# A helical minibinder against a mycobacterial PASTA domain protein

The target, a PASTA domain-containing protein from an unclassified Mycolicibacterium: MKFCAPFAASVLMAGGLLFAGPATAAGDDATETWTMPDVTGKTLAQAQSAIAGLSDDVTFRTVSTDMTGYARPQLSAPSWTVCATAPRPGGTITAKTTVIFGVVRLHSEPC

The starting design, a minibinder of 74 residues: EKESLREFVLEKLREFFKENPGFARYYYVIYQTILKIFDQSDDEDFEDIKKSAENLFRLFMRYYFRRRADDDQD

Here is the predicted structure of the unmutated complex.
């Protein structure tokens, strides 16, 4: 008769989250934060709108940069594809963060 | 003060590219993007400007290494 190995790891139910532990006093942490949306693969126009939509009160600083190194100006936001962001998707944004979009030309340049 | 910070950051950029010539094609675009970051910032945003420049640099490093892995002639 073969031994059954009923796998007890079936459930990490939310137990692991309780480990996050209470952190520190929130002096600097009192600053309001937002989560960087995943806009990779979207147009620069869509990415800019996603950041603007994070808050009605805060105007976030954004810049874009040509990932090919040709330093072409992004004069028409719908014409560029976002390949990378800083912060990374899921990263933290504050009111002081400058969001960076790394872009290439839509339709003609792969990430 | 802001002008002094700008020159300091740009000098660090030049030093990096001298030590890492494989990234040289990105020098000018990174330089221009740093100028954009400075244009959006006041002198009082010293640490935020520094963080933004570091994030810009990391963004290009991630992109550059990813593409080299694709083209690598190991």
């Amino acid at each position: 008769m073969k031994f059954c190995a009923p796998f007890a790891a079936s459930v990490l139910m939310a137990g692991g989250l309780l480990f996050a532990g209470p952190a520190t006093a929130a002096g600097d942490d009192a600053t309001e934060t937002w989560t960087m949306p995943d806009v990779t693969g979207k147009t620069l126009a869509q990415a800019q709108s996603a950041i603007a939509g994070l808050s009605d009160d805060v105007t976030f600083r954004t810049v874009s940069t040509d990932m090919t190194g040709y330093a072409r100006p992004q004069l028409s936001a719908p014409s560029w594809t976002v390949c990378a962001t800083a912060p990374r998707p899921g990263g933290t944004i504050t009111a002081k963060t400058t969001v960076i979009f790394g872009v290439v030309r839509l339709h003609s340049e792969p990430c | 003060e802001k002008e002094s910070l700008r020159e300091f950051v740009l000098e660090k950029l030049r030093e990096f590219f001298k030590e890492n010539p494989g990234f040289a094609r990105y020098y000018y675009v990174i330089y221009q993007t740093i100028l954009k970051i400075f244009d959006q910032s006041d002198d009082e945003d010293f640490e935020d400007i520094k963080k933004s420049a570091e994030n810009l640099f990391r963004l290009f490093m991630r992109y550059y290494f990813r593409r080299r892995a694709d083209d690598d002639q190991d």

The site centered on the target's T62–D66 strand and the following loop, which carries M67, G69 and A71. Nearby, target A84, T85, A86 and I100 offered a largely nonpolar surface, while R61, R88 and K96 supplied positive charge. Binder helix 2 lay along the strand and loop, and helix 3 reached across the nonpolar surface to the target's last residue, C111.

All structures were computed, and outcomes came from interface scores rather than experiments. Each trial was compared with the baseline, the best design up to that point.

## Trial 1: S52R/F60L/R66F/R67G

The combination S52R/F60L/R66F/R67G was far inferior by the score. No reliable pose emerged. In the starting design, binder S52 hydrogen-bonded to target T98, F60 rested on target T65 and M67, and both arginines bonded to the backbone of target C111. Phenylalanine and glycine lack side-chain donors, and glycine also destabilizes helices, so several causes were plausible.

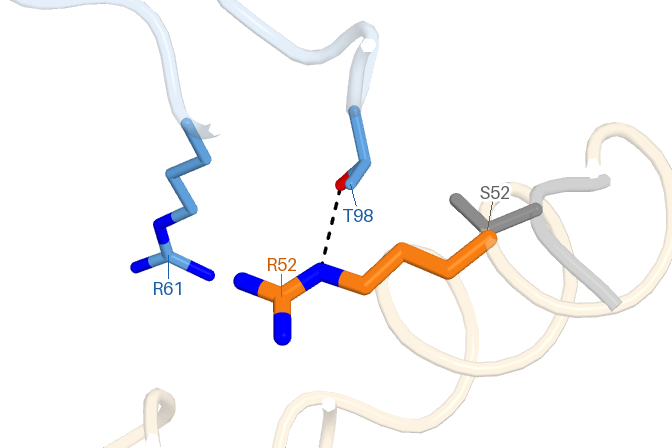
Binder S52R near target R61 and T98, with the old side chain gray, the new one orange and target residues blue. Only one of the repeated predictions is pictured each time, with dashes for its possible hydrogen bonds; only those that persist from model to model count as bonds in the text.

## Trial 2: N55M/L59W/F60Q

With N55M/L59W/F60Q, the design was inferior to the baseline. Binder M55 settled against target A86, and W59 extended the leucine's footprint to target T65 and G102. Binder Q60, however, kept only target M67 of the phenylalanine's partners, and binder D45 lost its salt bridge to target R61. A wider footprint at one position did not ensure a better interface.

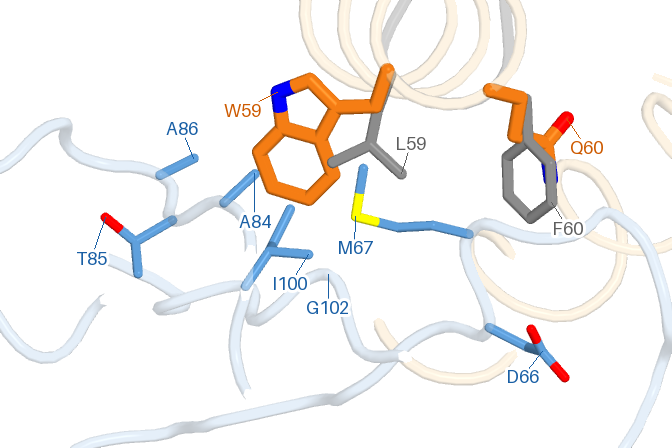
L59W/F60Q with target D66, M67, A84–A86, I100 and G102, the old binder superimposed on the new pose.

## Trial 3: R25H/I37M/D48Q/S52Y

R25H/I37M/D48Q/S52Y scored far below the baseline, and the complex could not be modelled with confidence. Binder I37 had contacted target V63, and D48 had lain against target K96, whose charge an aspartate complements. As in trial 1, a bulky residue replaced binder S52, suggesting limited room beside target T98, though neither trial isolated that substitution.

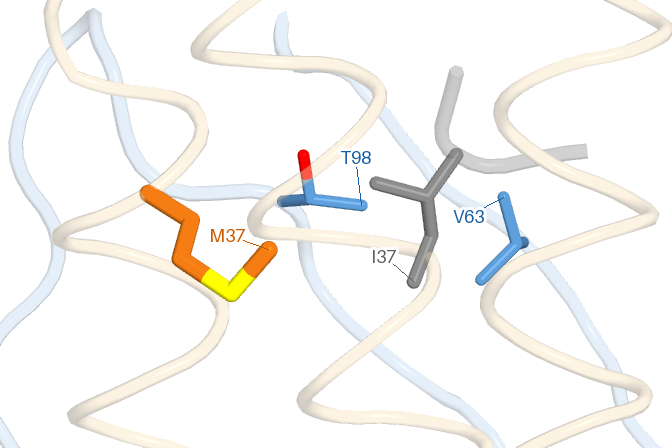
I37M with target V63 and T98, the variant superimposed on the earlier pose.

## Trial 4: V29S/E44L/L59M/F60R

V29S/E44L/L59M/F60R proved superior and became the baseline. The pose shifted. Where binder F60 had offered only packing, R60 hydrogen-bonded to target T65 and the D66 backbone while still lying on M67. Arginine suits such a strand edge, combining a long aliphatic stem with a tip rich in donors.

Binder L44 met target R61 and K96, presumably along their stems, where the glutamate had made no lasting contact. Binder M59 preserved the leucine's partners, while S29 retained only target A71. The gain came despite loss of the salt bridge from binder D45 to target R61, and could not be assigned to one substitution.

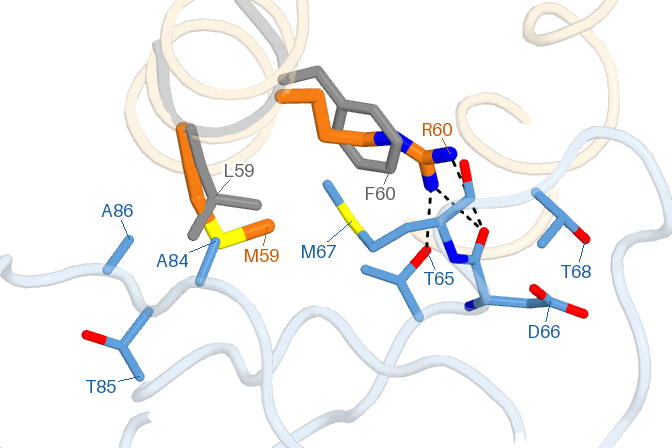
L59M/F60R with target T65–T68 and A84–A86, the old binder superimposed on the new pose.

## Trial 5: Q40A/L56Y/D71E

The score for Q40A/L56Y/D71E was inferior. Binder A40 kept a main-chain bond to target R61 but lacked the amide with which glutamine had engaged the target T62 backbone. Binder Y56 stayed on target I100, and position 71 remained off the interface. The pose moved, and binder R60 lost its bond to target T65, so weaker pairing with the strand may have contributed.

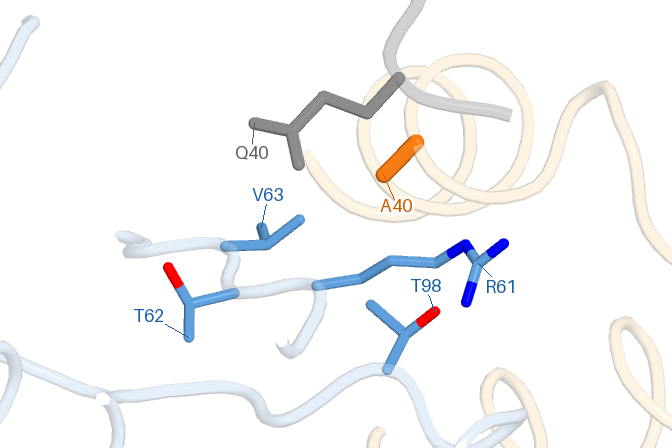
Q40A beside target R61, T62, V63 and T98.

## Trial 6: E54P/L56T/F57V/Y63V

E54P/L56T/F57V/Y63V was markedly inferior, leaving no trustworthy pose. Binder L56 had covered target I100, while Y63 had packed against target M67 and C83 and bonded to the C111 backbone. Both replacements were shorter. Proline interrupts helical hydrogen bonding, and threonine and valine are poor helix formers, so binder helix 3 itself may have suffered.

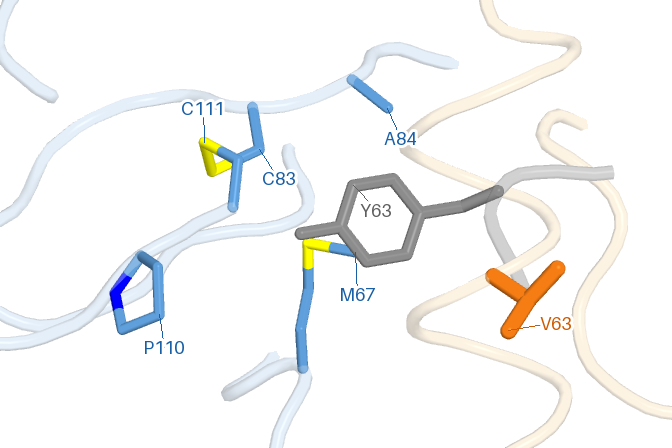
Y63V among target M67, C83, A84, P110 and C111.

## Trial 7: F8W/R25Y/R62K

After F8W/R25Y/R62K, the design ranked as inferior. Binder W8 made no persistent target contact, and Y25 came to rest on target G69. Binder R62 had lain against target R88 despite their like charges, whereas lysine only grazed it. Guanidinium groups can stack, so this pairing may have been less costly than it looked, but the contacts did not clearly explain the decline.

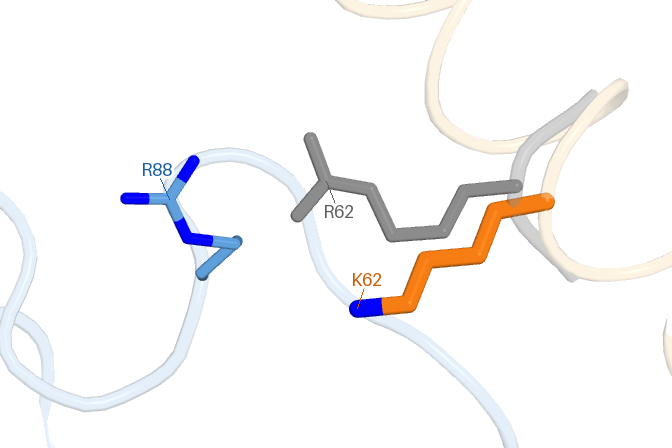
R62K beside target R88.

## Trial 8: K18R/R25K/Y28K

K18R/R25K/Y28K left the score essentially unchanged, and the baseline stood. Binder position 18 stayed clear of the target, K25 brushed target G69 as the arginine had, and K28 took over the tyrosine's contact with target A71. An aliphatic stem apparently served about as well as a ring at this edge.

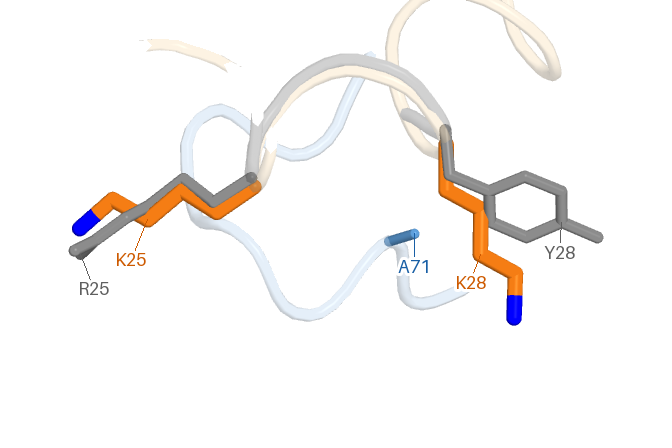
Y28K and R25K near target A71.

## Trial 9: K2R/S52A/N55D

The variant K2R/S52A/N55D was superior by the score and replaced the baseline. Binder A52 gave up the serine's hydrogen bond to target T98, keeping only a glancing contact, while binder L56 gained packing on target T65. Binder D55 remained marginal and R2 was off the interface. Alanine is small and favors helices, which may have helped, but the contacts gave no firm explanation.

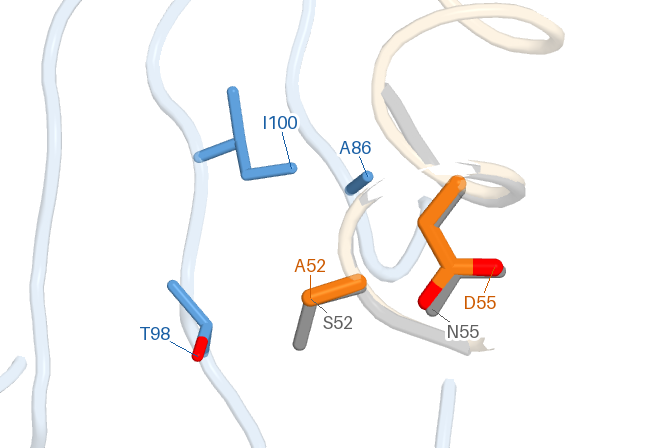
S52A/N55D near target A86, T98 and I100.

## Trial 10: Y26L/F46D/L56F/R62D

Y26L/F46D/L56F/R62D scored level with the baseline and was not retained. Binder F56 kept the leucine's contacts with target T65 and I100, L26 lost the tyrosine's hold on target T68 and G69, and position 46 had no regular partner. Binder D62 removed the like-charge pairing but scarcely reached target R88. In the shifted pose, binder R60 lost its strand bonds and R67 gained one to the target P110 backbone; gains and losses may have cancelled.

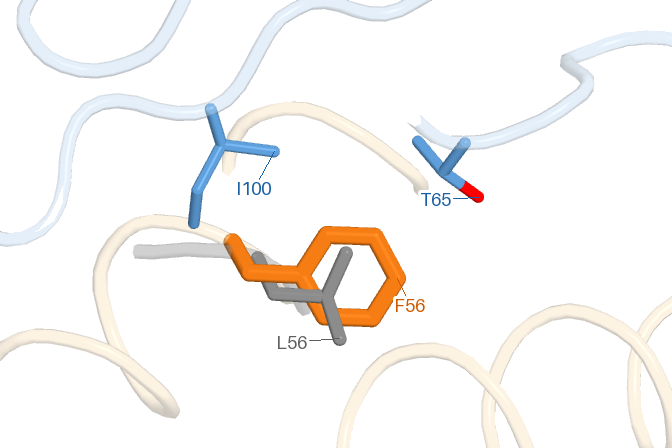
L56F with target T65 and I100, the old binder superimposed on the new pose.

## Trial 11: R25Y/T33D/R62Q

For R25Y/T33D/R62Q, the result was far inferior. Binder D33 still hydrogen-bonded to target T65, but it placed a charge near target D66, where threonine had been neutral. Repulsion or the cost of shedding water may have hurt. Binder Y25 lay on target G69 and Y70, and Q62 hardly met target R88. As the pose changed, binder Y63 lost its contact with target C83 and its bond to C111.

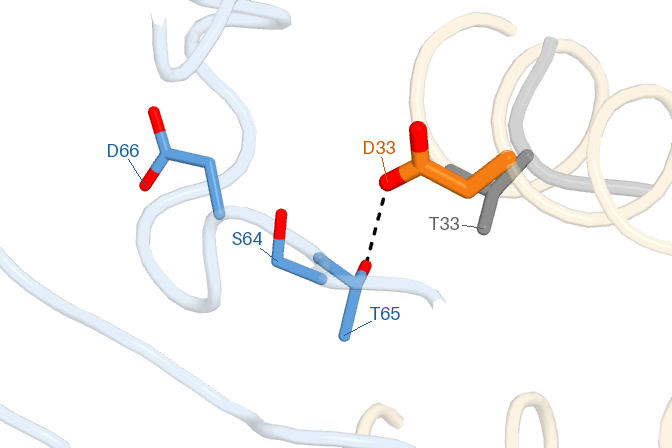
T33D with target S64, T65 and D66, the old binder superimposed on the new pose.

## Trial 12: K36L/L44F/Y64D

K36L/L44F/Y64D was inferior by a wide margin. Binder K36 had donated hydrogen bonds to the target S64 backbone and to target Q74, which leucine cannot do. Binder F44 failed to keep the leucine's packing on target R61 and K96. Binder D64 lost both the tyrosine's packing and its backbone bond at target M67. Each substitution removed an anchor, so their shares were uncertain.

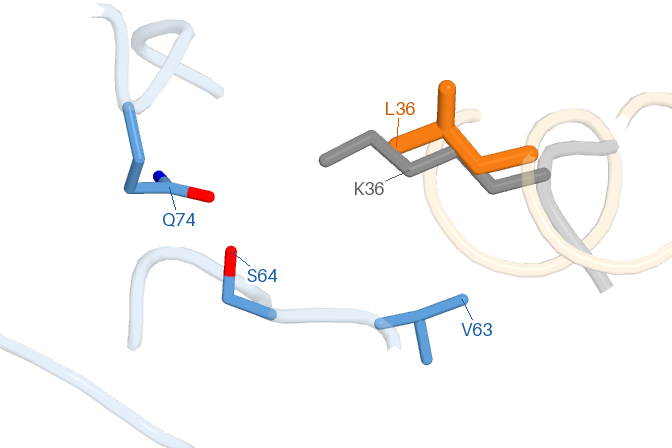
K36L near target V63, S64 and Q74.

## Trial 13: Q40A/R62D/R67K

Q40A/R62D/R67K came out inferior. Binder D62 formed a salt bridge with target R88, but A40 again lacked the bond to the target T62 backbone, and binder K67 did not hold target C111 as the arginine had. Binder R58 also approached the like charge of target R88. The new ion pair was evidently insufficient in this combination.

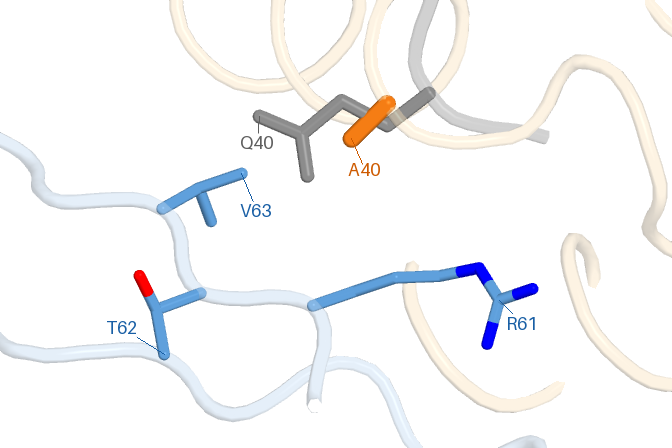
Q40A beside target R61, T62 and V63.

## Trial 14: Q40A/M59K/R60N

With Q40A/M59K/R60N, the score was far inferior and no dependable pose was found. Binder M59 had sat among target M67, A84, T85, A86 and I100, where a lysine charge would probably be poorly solvated. Asparagine was likely too short to reproduce binder R60's bonds to target T65 and D66, and the binder Q40 amide was absent too.

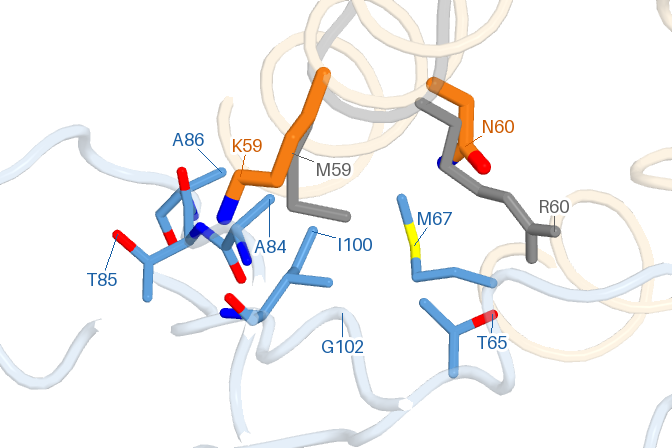
M59K/R60N with target T65, M67, A84–A86, I100 and G102, the variant superimposed on the earlier pose.

## Trial 15: S29D/L44V/D48Y/L56R

S29D/L44V/D48Y/L56R was strongly inferior, and its placement on the target was uncertain. Binder L56 had packed against target T65 and I100, a setting ill suited to a charge. Binder S29 had touched target A71, and aspartate there could be repelled by nearby target D66. The other substitutions altered both binder residues that packed against target K96, leaving the cause unresolved.

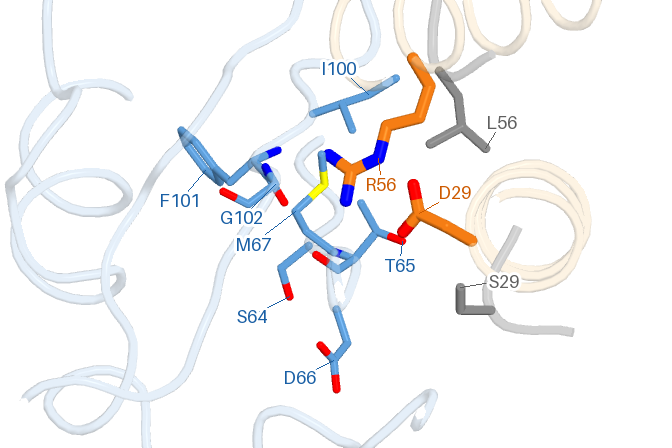
S29D/L56R with target S64–M67 and I100–G102, the variant superimposed on the earlier pose.

## Trial 16: E1S/R67K/D74Q

By the score, E1S/R67K/D74Q was superior, and it became the baseline. Binder K67 kept the arginine's bond to the target C111 backbone and added packing there, although binder Y63 lost its own bond to that residue. The two terminal substitutions removed negative charges without making steady contacts. Since R67K had not held target C111 in trial 13, any benefit from it seemed to depend on context.

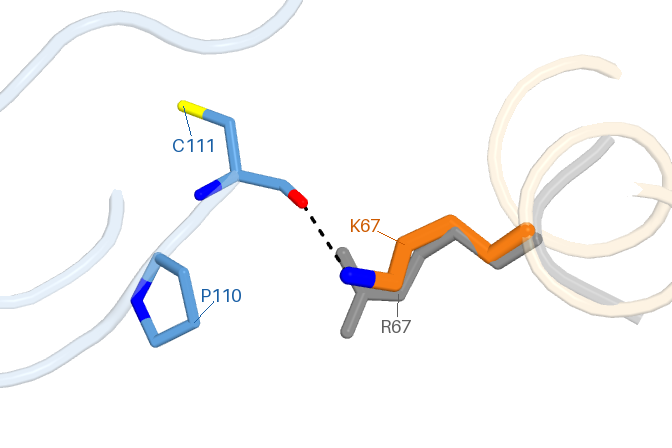
R67K with target P110 and C111, the old binder superimposed on the new pose.

## Trial 17: F23L/I49V/E54N

F23L/I49V/E54N made no appreciable difference to the score and was not adopted. Binder positions 23 and 49 had no sustained target contact before or after. Binder N54 only skimmed target F19, on which the glutamate had packed, and binder D43 lost a main-chain bond to target K96. These contacts appeared dispensable in this setting.

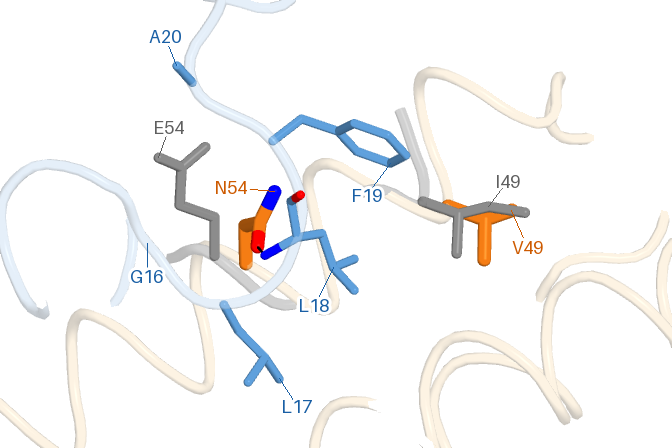
E54N/I49V near target G16, L17, L18, F19 and A20.

## The resulting design

The best design was that of trial 16, which also carried the substitutions of trials 4 and 9: SRESLREFVLEKLREFFKENPGFARYYYSIYQTILKIFDQSDDLDFEDIKKAAEDLFRMRMRYYFRKRADDDQQ

It was far superior to the start by the score, and its interface was predicted with confidence. Besides the main site, the model placed binder F8, V9, K12, F16 and F65 against the target's N-terminal helical stretch, a contact whose contribution was not isolated.

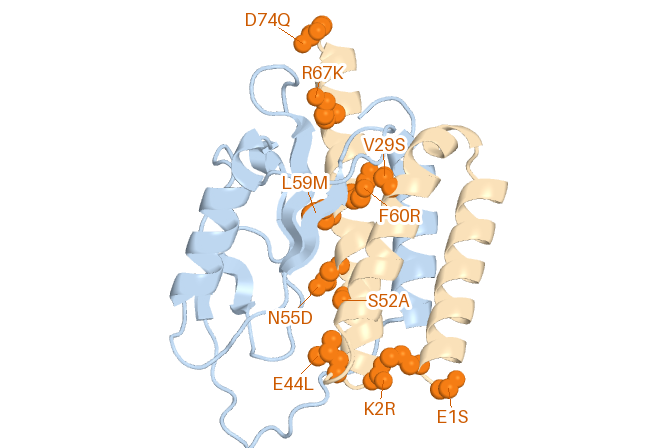
The final complex, with the target pale blue, the binder pale orange and side chains that differ from the start as orange spheres.

## What the target asked of a binder

The predictions favored a row of hydrogen-bonding side chains along the target's R61–D66 segment: glutamine at binder position 40, lysine at 36, neutral threonine at 33 and arginine at 60. Beside this row they favored nonpolar packing, with methionine at 59 on the target's A84–A86 surface and leucine or phenylalanine at 56 on target I100. Binder tyrosines 63 and 64 covered the target M67 region, leucine 44 lay against target R61 and K96, and a basic residue at 67 reached target C111.

The predictions disfavored combinations that put bulk at binder position 52, charge at 33, 56 or 59, or helix-breaking residues in helix 3, as well as those that removed the donors at 36 or 40. No variant that replaced binder R62 was superior, even with a salt bridge to target R88. Because every trial combined substitutions, these preferences remained inferences about the modelled interface.